Recognition of an antibiotic biosynthesis monooxygenase by a nanobody

A surface of small and nonpolar residues offers a partner few side chains for hydrogen bonding. That is the problem at this site on an antibiotic biosynthesis monooxygenase from Actinomycetota, where a helical stretch bearing glycines, alanines and arginines adjoins a hydrophobic patch. The structures and binding outcomes described here are all in silico predictions, not measurements.

The target sequence is: MHTVIVTLKAQPGKGQVIVDALAASLPDTRAYAGCKLVETYVDEDDPDTIILWEKWDERASQGTYMAWRGTQTPSPELAGALAAAPTFVHYTLKPGV

The starting nanobody is: QVQLVESGGGLVQAGGSLRLSCAASGFTSNIYQAGWYRQAPGKEREFVAAIEVSTGITYYADSVKGRFTISRDNAKNTVYLQMNSLKPEDTAVYYCAVLVLGDPGGGYQTTYWGQGTQVTVSS

Structure prediction before any mutation:
């Protein structure tokens, strides 16, 4: 089980545009081979900061998902709402902590 | 101007080898992945191999594991695909692709494609 946290920075006042665009696209992410969980969180103190909490069978599953998305039509709503490149951070679970 | 230039395609007998190269230029955003895809006549474009630029981690389609190796020359901004033990089923147009995150006007991610290079494997 592999964990990825994705951070999305919206342009000022466009956090909800990001959330709405994710609601449209994340069902396809959840259906992709090896995806086990995707949850969306909004920073309580900054509504323009959104994170995705993702769990995958392995890191390679997320890597091949990103390659697959490269063959898909991009979301123009996300394009107009992002202030910065998304960041991806990969984590190792520490059992028993 | 973003440009991807593939080279190294050609005709080869089954069991042979080819090395594809892809030179990338004109990128102003961070490249997340660079990789290779292929499309045979009448089929959808399929993933072959990718390398994650920041970590060097590689990914392969099951159909090519153990036969193909992707690598990157950081100094030349070039991605290579070494194809060994080629089979007639590997016949396709091979496309270099670069995945960029947060490119202006491109949204969450944008994929840039090369023009493709033909690989033909004869039996």
């Amino acid at each position: 089980m592999h964990t990825v946290i994705v951070t999305l920075k919206a342009q000022p006042g466009k956090g909800q545009v990001i959330v709405d665009a994710l609601a449209a696209s994340l069902p396809d992410t959840r259906a992709y081979a090896g995806c086990k969980l995707v949850e969306t969180y909004v920073d309580e103190d900054d509504p323009d900061t959104i994170i995705l909490w993702e769990k995958w069978d392995e890191r390679a599953s997320q890597g091949t998902y990103m390659a697959w998305r490269g063959t898909q039509t991009p979301s123009p709503e996300l394009a107009g709402a992002l202030a910065a490149a998304p960041t991806f951070v990969h984590y190792t679970l520490k059992p028993g902590v | 101007q973003v440009q991807l230039v593939e080279s190294g395609g050609g005709l080869v007998q089954a069991g042979g080898s080819l090395r594809l190269s892809c030179a990338a230029s004109g990128f102003t955003s961070n490249i997340y992945q660079a990789g290779w895809y292929r499309q045979a006549p009448g089929k959808e474009r399929e993933f072959v191999a990718a390398i994650e630029v920041s970590t060097g981690i590689t990914y392969y389609a099951d159909s090519v594991k153990g036969r193909f190796t992707i690598s990157r020359d950081n100094a030349k901004n070039t991605v290579y695909l070494q194809m060994n033990s080629l089979k007639p089923e590997d016949t396709a147009v091979y496309y270099c692709a670069v995945l960029v995150l947060g490119d202006p006007g491109g949204g969450y991610q944008t994929t840039y494609w090369g023009q493709g290079t033909q690989v033909t494997v004869s039996s």

Initially, the nanobody's CDR1, CDR2 and framework meet the target's helix from Arg59 to Thr71, while CDR3 also reaches the patch around target Leu78, Pro86 and Phe88. Each step mutates the best nanobody so far, called the template.

The first step puts histidine in place of Tyr59, glycine in place of both Leu99 and Tyr108, and isoleucine in place of Thr111. The variant ranks far lower, and its position on the target is uncertain. In the template, Leu99 rests against target Met66, and Tyr108 against target Val6, Leu8, Leu78, Pro86 and Phe88. Glycine has no side chain to cover these nonpolar groups, which probably contributes to the loss.

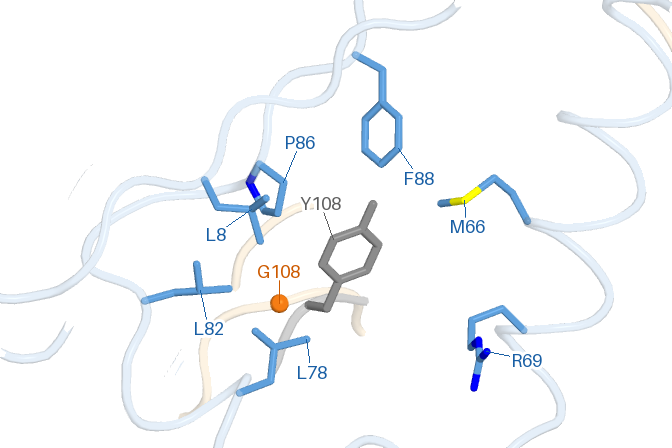
Glycine in place of Tyr108, with the old side chain gray, the new residue orange and target residues, including Leu78, Pro86 and Phe88, blue. In every panel, a dashed line is a polar contact in that particular model; the discussion ignores those that don't recur across predictions.

Valine in place of Thr55, with leucine in place of Gln109, is predicted to strengthen binding. Gln109 hydrogen-bonds to the backbone of target Met66 and leans on target Arg69, whereas leucine makes nonpolar contact with the methionine. Burying hydrocarbon may be worth more here than the bond. Position 55 only grazes target Arg59 either way, but its share cannot be separated. Both mutations enter the template.

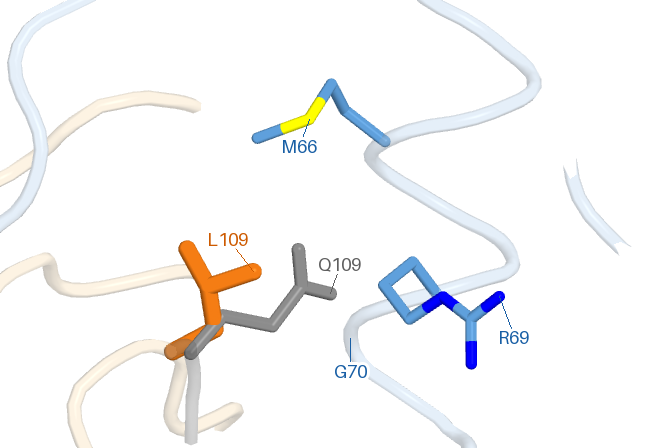
Leucine in place of Gln109, beside target Met66, Arg69 and Gly70.

Next come serine in place of Tyr59, aspartate in place of Leu101, serine in place of Gly102 and methionine in place of Tyr108. The predicted loss is large, and no reliable complex emerges. Plausible causes include a charge where Leu101 meets target Phe88 and removal of the Tyr108 ring from target Leu78, Ala79, Leu82 and Pro86.

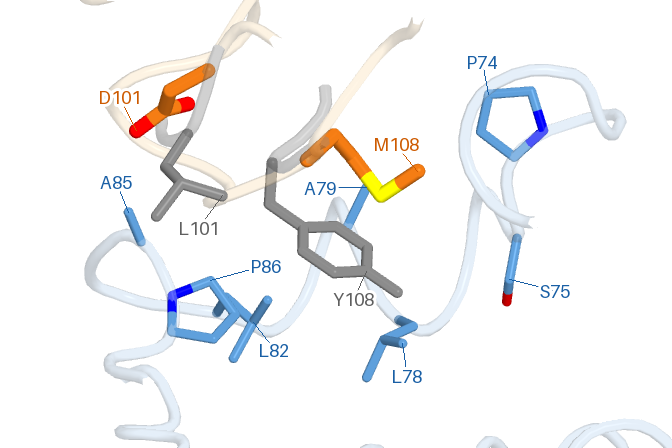
Methionine in place of Tyr108 and aspartate in place of Leu101, near target Leu78, Leu82 and Pro86.

A variant with leucine in place of Ile57, isoleucine in place of Leu101 and phenylalanine in place of both Tyr108 and Leu109 underperforms in silico. Each position keeps its partners, while Phe108 adds target Leu8 and Phe109 adds target Arg69 and Phe88. The contacts do not explain the loss, a reminder that touching more residues need not mean fitting better.

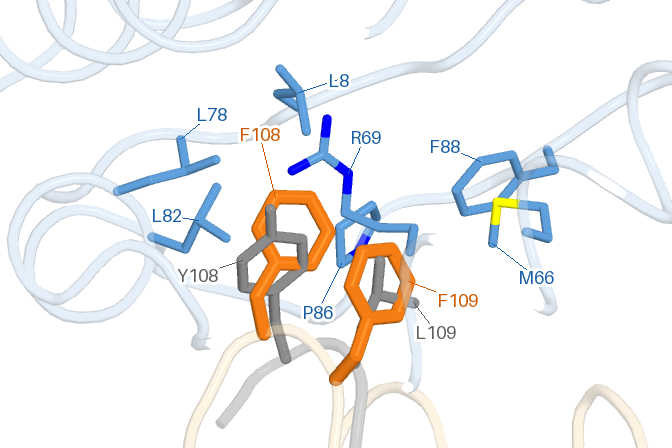
Phenylalanine in place of Tyr108 and Leu109, among target Leu8, Met66, Leu78 and Phe88.

Glutamine in place of Glu52, leucine in place of Ile57, arginine in place of Tyr108 and phenylalanine in place of Leu109 together rank far lower. The binding geometry is unresolved, but neutral glutamine cannot keep the salt bridge from Glu52 to target Arg59, and Arg108 would bring charge to the hydrophobic patch.

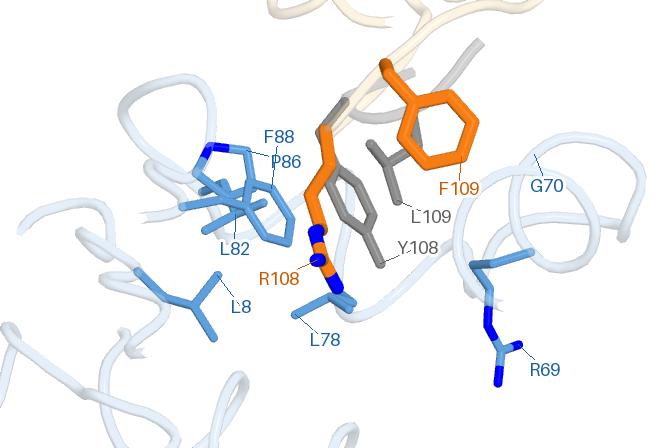
Arginine in place of Tyr108 and phenylalanine in place of Leu109, overlaid on the template's pose near target Arg69, Leu78 and Phe88.

With isoleucine in place of Leu99 and arginine in place of Tyr108, binding is predicted to weaken. Ile99 retains target Met66 and adds target Ala67, but Arg108 leaves the patch for target Pro74. The nanobody's Phe47 also loses target Thr64. The guanidinium group, costly to strip of water, seems a poor substitute for a ring among leucines.

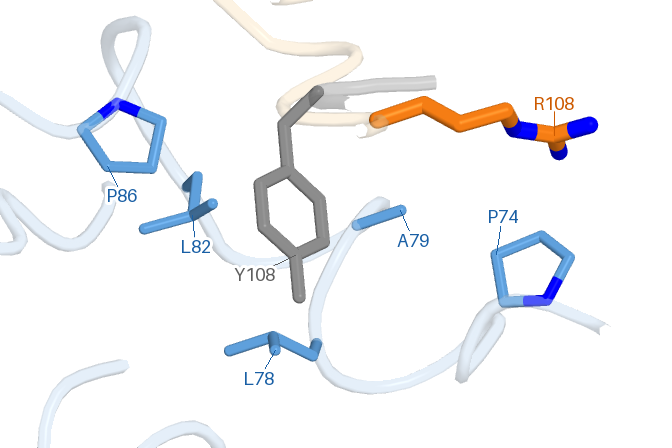
Arginine in place of Tyr108, with target Pro74, Leu78, Leu82 and Pro86.

Glutamate in place of Leu101 gives a large predicted loss. Leucine lies against target Phe88, whereas glutamate finds no lasting partner, and the nanobody's Tyr108 loses target Leu78. Because this mutation stands alone, it implicates position 101 directly. A carboxylate probably prefers water to the aromatic ring, unsettling the rest of the loop.

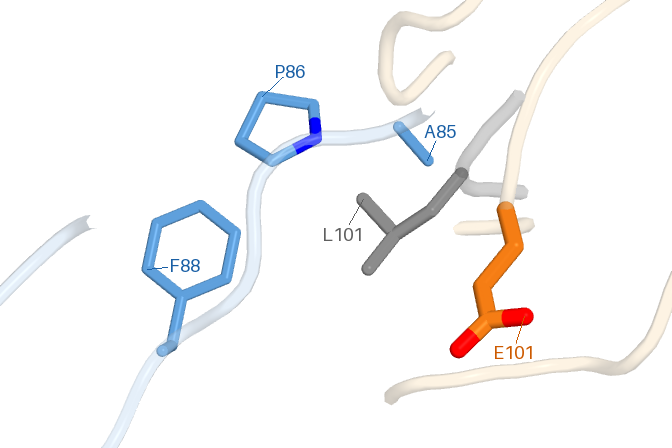
Glutamate in place of Leu101, near target Ala85, Pro86 and Phe88.

The next step combines proline in place of Val55 with arginine in place of Tyr59, Leu101 and Tyr108. It underperforms badly in silico and yields no trustworthy arrangement. The nanobody's Tyr59 lies against target Arg59, Ala60 and Gly63, so arginine there may meet repulsion. The other arginines face nonpolar surface, and proline may strain CDR2.

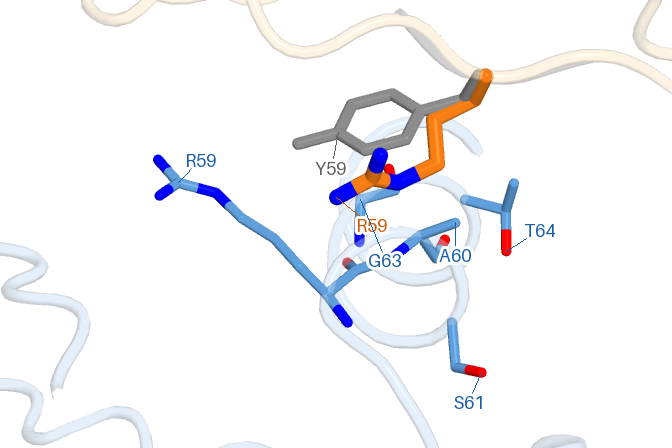
Arginine in place of Tyr59, overlaid on the template's pose beside target Arg59, Ala60 and Gly63.

Leucine in place of Ile57, alanine in place of Gly102, aspartate in place of Tyr108 and serine in place of Leu109 are predicted to weaken binding greatly. Asp108 has no stable partner, and Ser109 gives up target Met66. New contacts, including Ala102 with target Ala79 and Pro104 with target Ala84, suggest that CDR3 shifts without recovering what its larger side chains supplied.

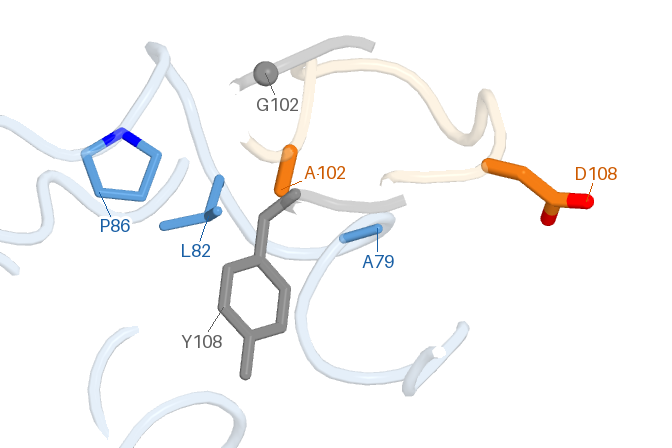
Aspartate in place of Tyr108 and alanine in place of Gly102, with the template overlaid on the new pose near target Ala79, Leu82 and Pro86.

Serine in place of Tyr108, paired with glutamine in place of Leu109, ranks lower. Serine still reaches target Leu78 and Pro86 but loses target Ala79 and Leu82. The restored glutamine only brushes target Met66, without its original hydrogen bond. Both polar residues probably leave nonpolar surface less well covered.

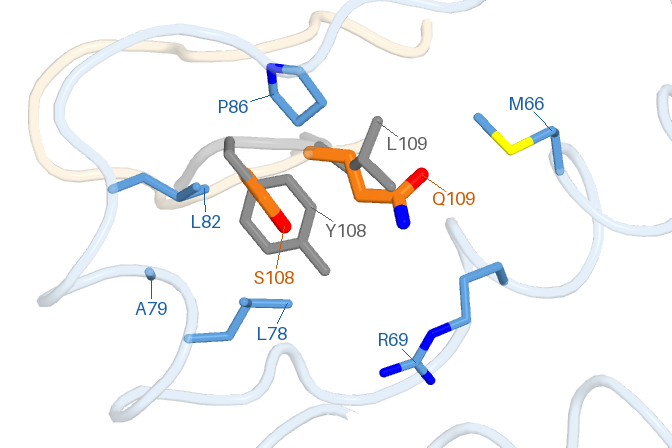
Serine in place of Tyr108 and glutamine in place of Leu109, near target Met66, Leu78 and Pro86.

Putting glutamate in place of Gln33 and tyrosine in place of Leu99 brings a steep predicted loss, and the nanobody cannot be placed with confidence. Gln33 hydrogen-bonds to the backbone of target Gly63, presumably as a donor, a role that charged glutamate cannot fill. Tyrosine may also crowd target Met66.

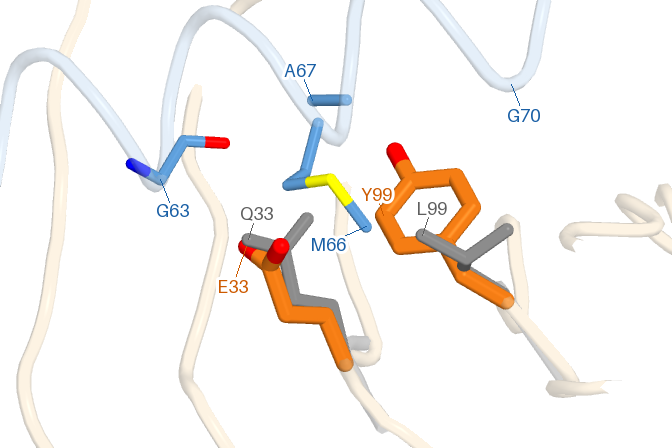
Glutamate in place of Gln33 and tyrosine in place of Leu99, beside target Gly63, Met66 and Ala67.

A variant with leucine in place of both Tyr32 and Tyr59, methionine in place of Ile57 and serine in place of Thr111 outperforms the template in silico. Leu32 keeps target Met66 but releases target Phe88. Met57 stays on target Arg59, while Leu59 covers only target Ala60 and Gly63. Ser111 preserves the hydrogen bond to the backbone of target Gly70 and nestles against that residue.

Elsewhere, the nanobody's Gln33 and Tyr37 close onto target Ala67, and Leu99 moves from target Met66 to Gly70. Slimmer side chains may let the helix seat more snugly, though no single mutation can be credited. All four join the template.

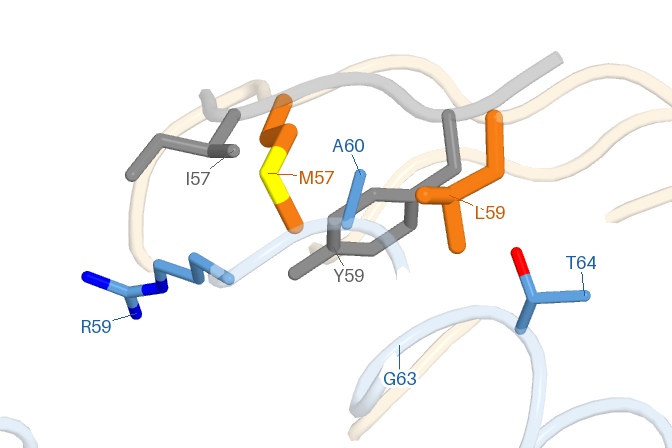
Leucine in place of Tyr59 and methionine in place of Ile57, beside target Arg59, Ala60 and Gly63.

Isoleucine in place of Gln33 ranks far lower. It touches target Met66 and Ala67 but cannot hydrogen-bond to the backbone of target Gly63, and the nanobody's Ser111 sits less closely on target Gly70. Together with the glutamate variant, this suggests that position 33 needs its neutral amide. Trading a hydrogen bond for hydrocarbon, acceptable at position 109, appears costly here.

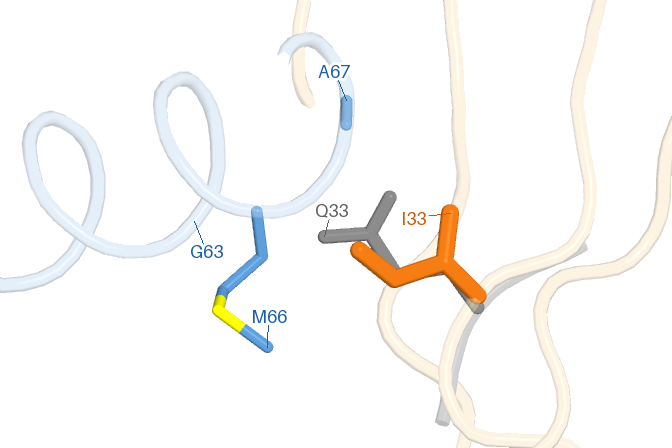
Isoleucine in place of Gln33, beside target Gly63, Met66 and Ala67.

Isoleucine in place of Ala34 gives a predicted gain and is carried forward. Neither residue holds a contact with the target, so the effect is presumably indirect. This position usually points into the nanobody's core, where extra bulk might adjust the loops. Tyr108 gains target Met66 while Ser111 eases away from target Gly70, but these shifts do not establish a cause.

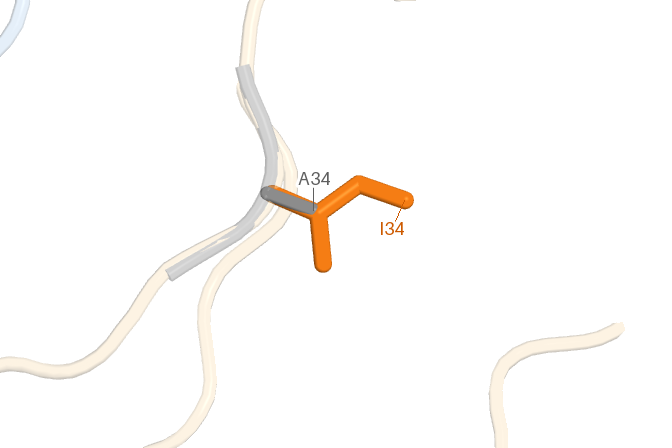
Isoleucine in place of Ala34, with no target residue near enough to show.

With tyrosine in place of Leu32, predicted binding is essentially unchanged. Either side chain meets target Met66, although with tyrosine the nanobody's Gln33 no longer rests on target Ala67. A ring and an aliphatic group seem to serve about equally, and the template keeps leucine.

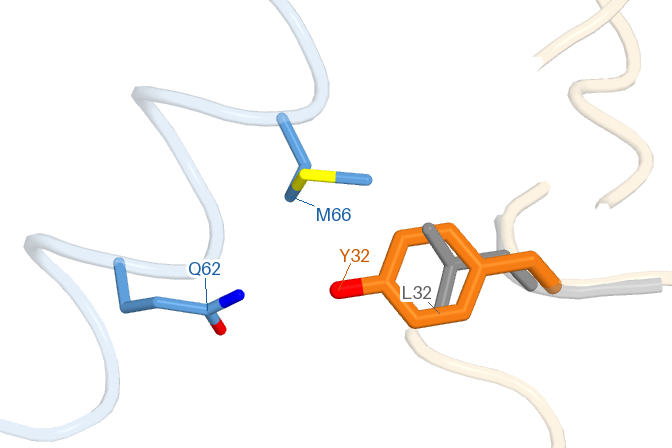
Tyrosine in place of Leu32, beside target Gln62 and Met66.

Glutamate in place of Ser54, isoleucine in place of Leu99, serine in place of Gly107 and glycine in place of Tyr108 rank far below the template, with no dependable bound structure. Tyr108 by now spans target Leu8, Met66, Leu78, Pro86 and Phe88, so removing its ring is a likely cause. Serine may also disturb the main-chain hydrogen bond between Gly107 and target Ala79.

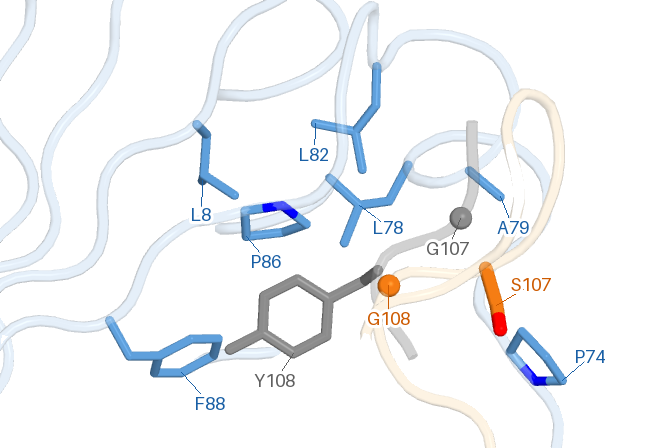
Glycine in place of Tyr108 and serine in place of Gly107, near target Leu78, Ala79, Pro86 and Phe88.

The best design carries Leu32, Ile34, Val55, Met57, Leu59, Leu109 and Ser111. It ranks far higher than the starting nanobody, and its interface is predicted with confidence.

Its sequence is: QVQLVESGGGLVQAGGSLRLSCAASGFTSNILQIGWYRQAPGKEREFVAAIEVSVGMTLYADSVKGRFTISRDNAKNTVYLQMNSLKPEDTAVYYCAVLVLGDPGGGYLTSYWGQGTQVTVSS

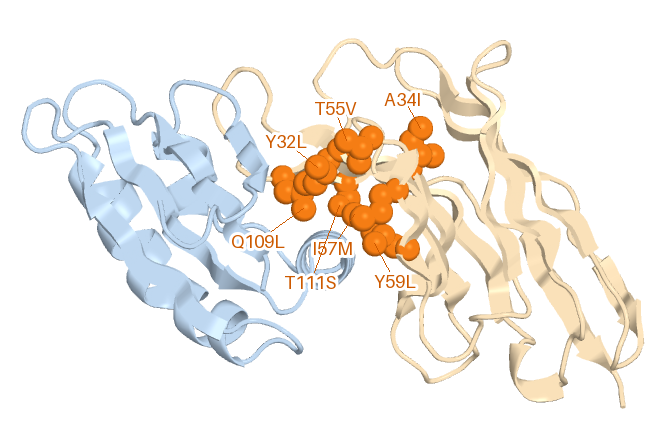
The whole final complex, with the target pale blue, the nanobody pale orange and side chains that differ from the start as orange spheres.

The predictions favor a binder that covers the target's hydrophobic groups and hydrogen-bonds to its backbone. In CDR3, that means leucine at 101 against target Phe88, leucine at 109 against target Met66 and tyrosine at 108 across the patch. Every variant lacking that tyrosine ranks lower, although none changes it alone. Along the helix, the nanobody's Gln33, Tyr37 and Ser111 bond to the backbone of target Gly63, Ala67 and Gly70 respectively, flanked by the untested framework aromatics Phe47 and Trp113.

The favored design also has nonpolar side chains at 55, 57 and 59 near target Arg59 and Ala60, isoleucine behind the interface at 34, and either leucine or tyrosine at 32. The predictions argue against charge at 101 or 108, a small residue at 108, and loss of the amide at 33.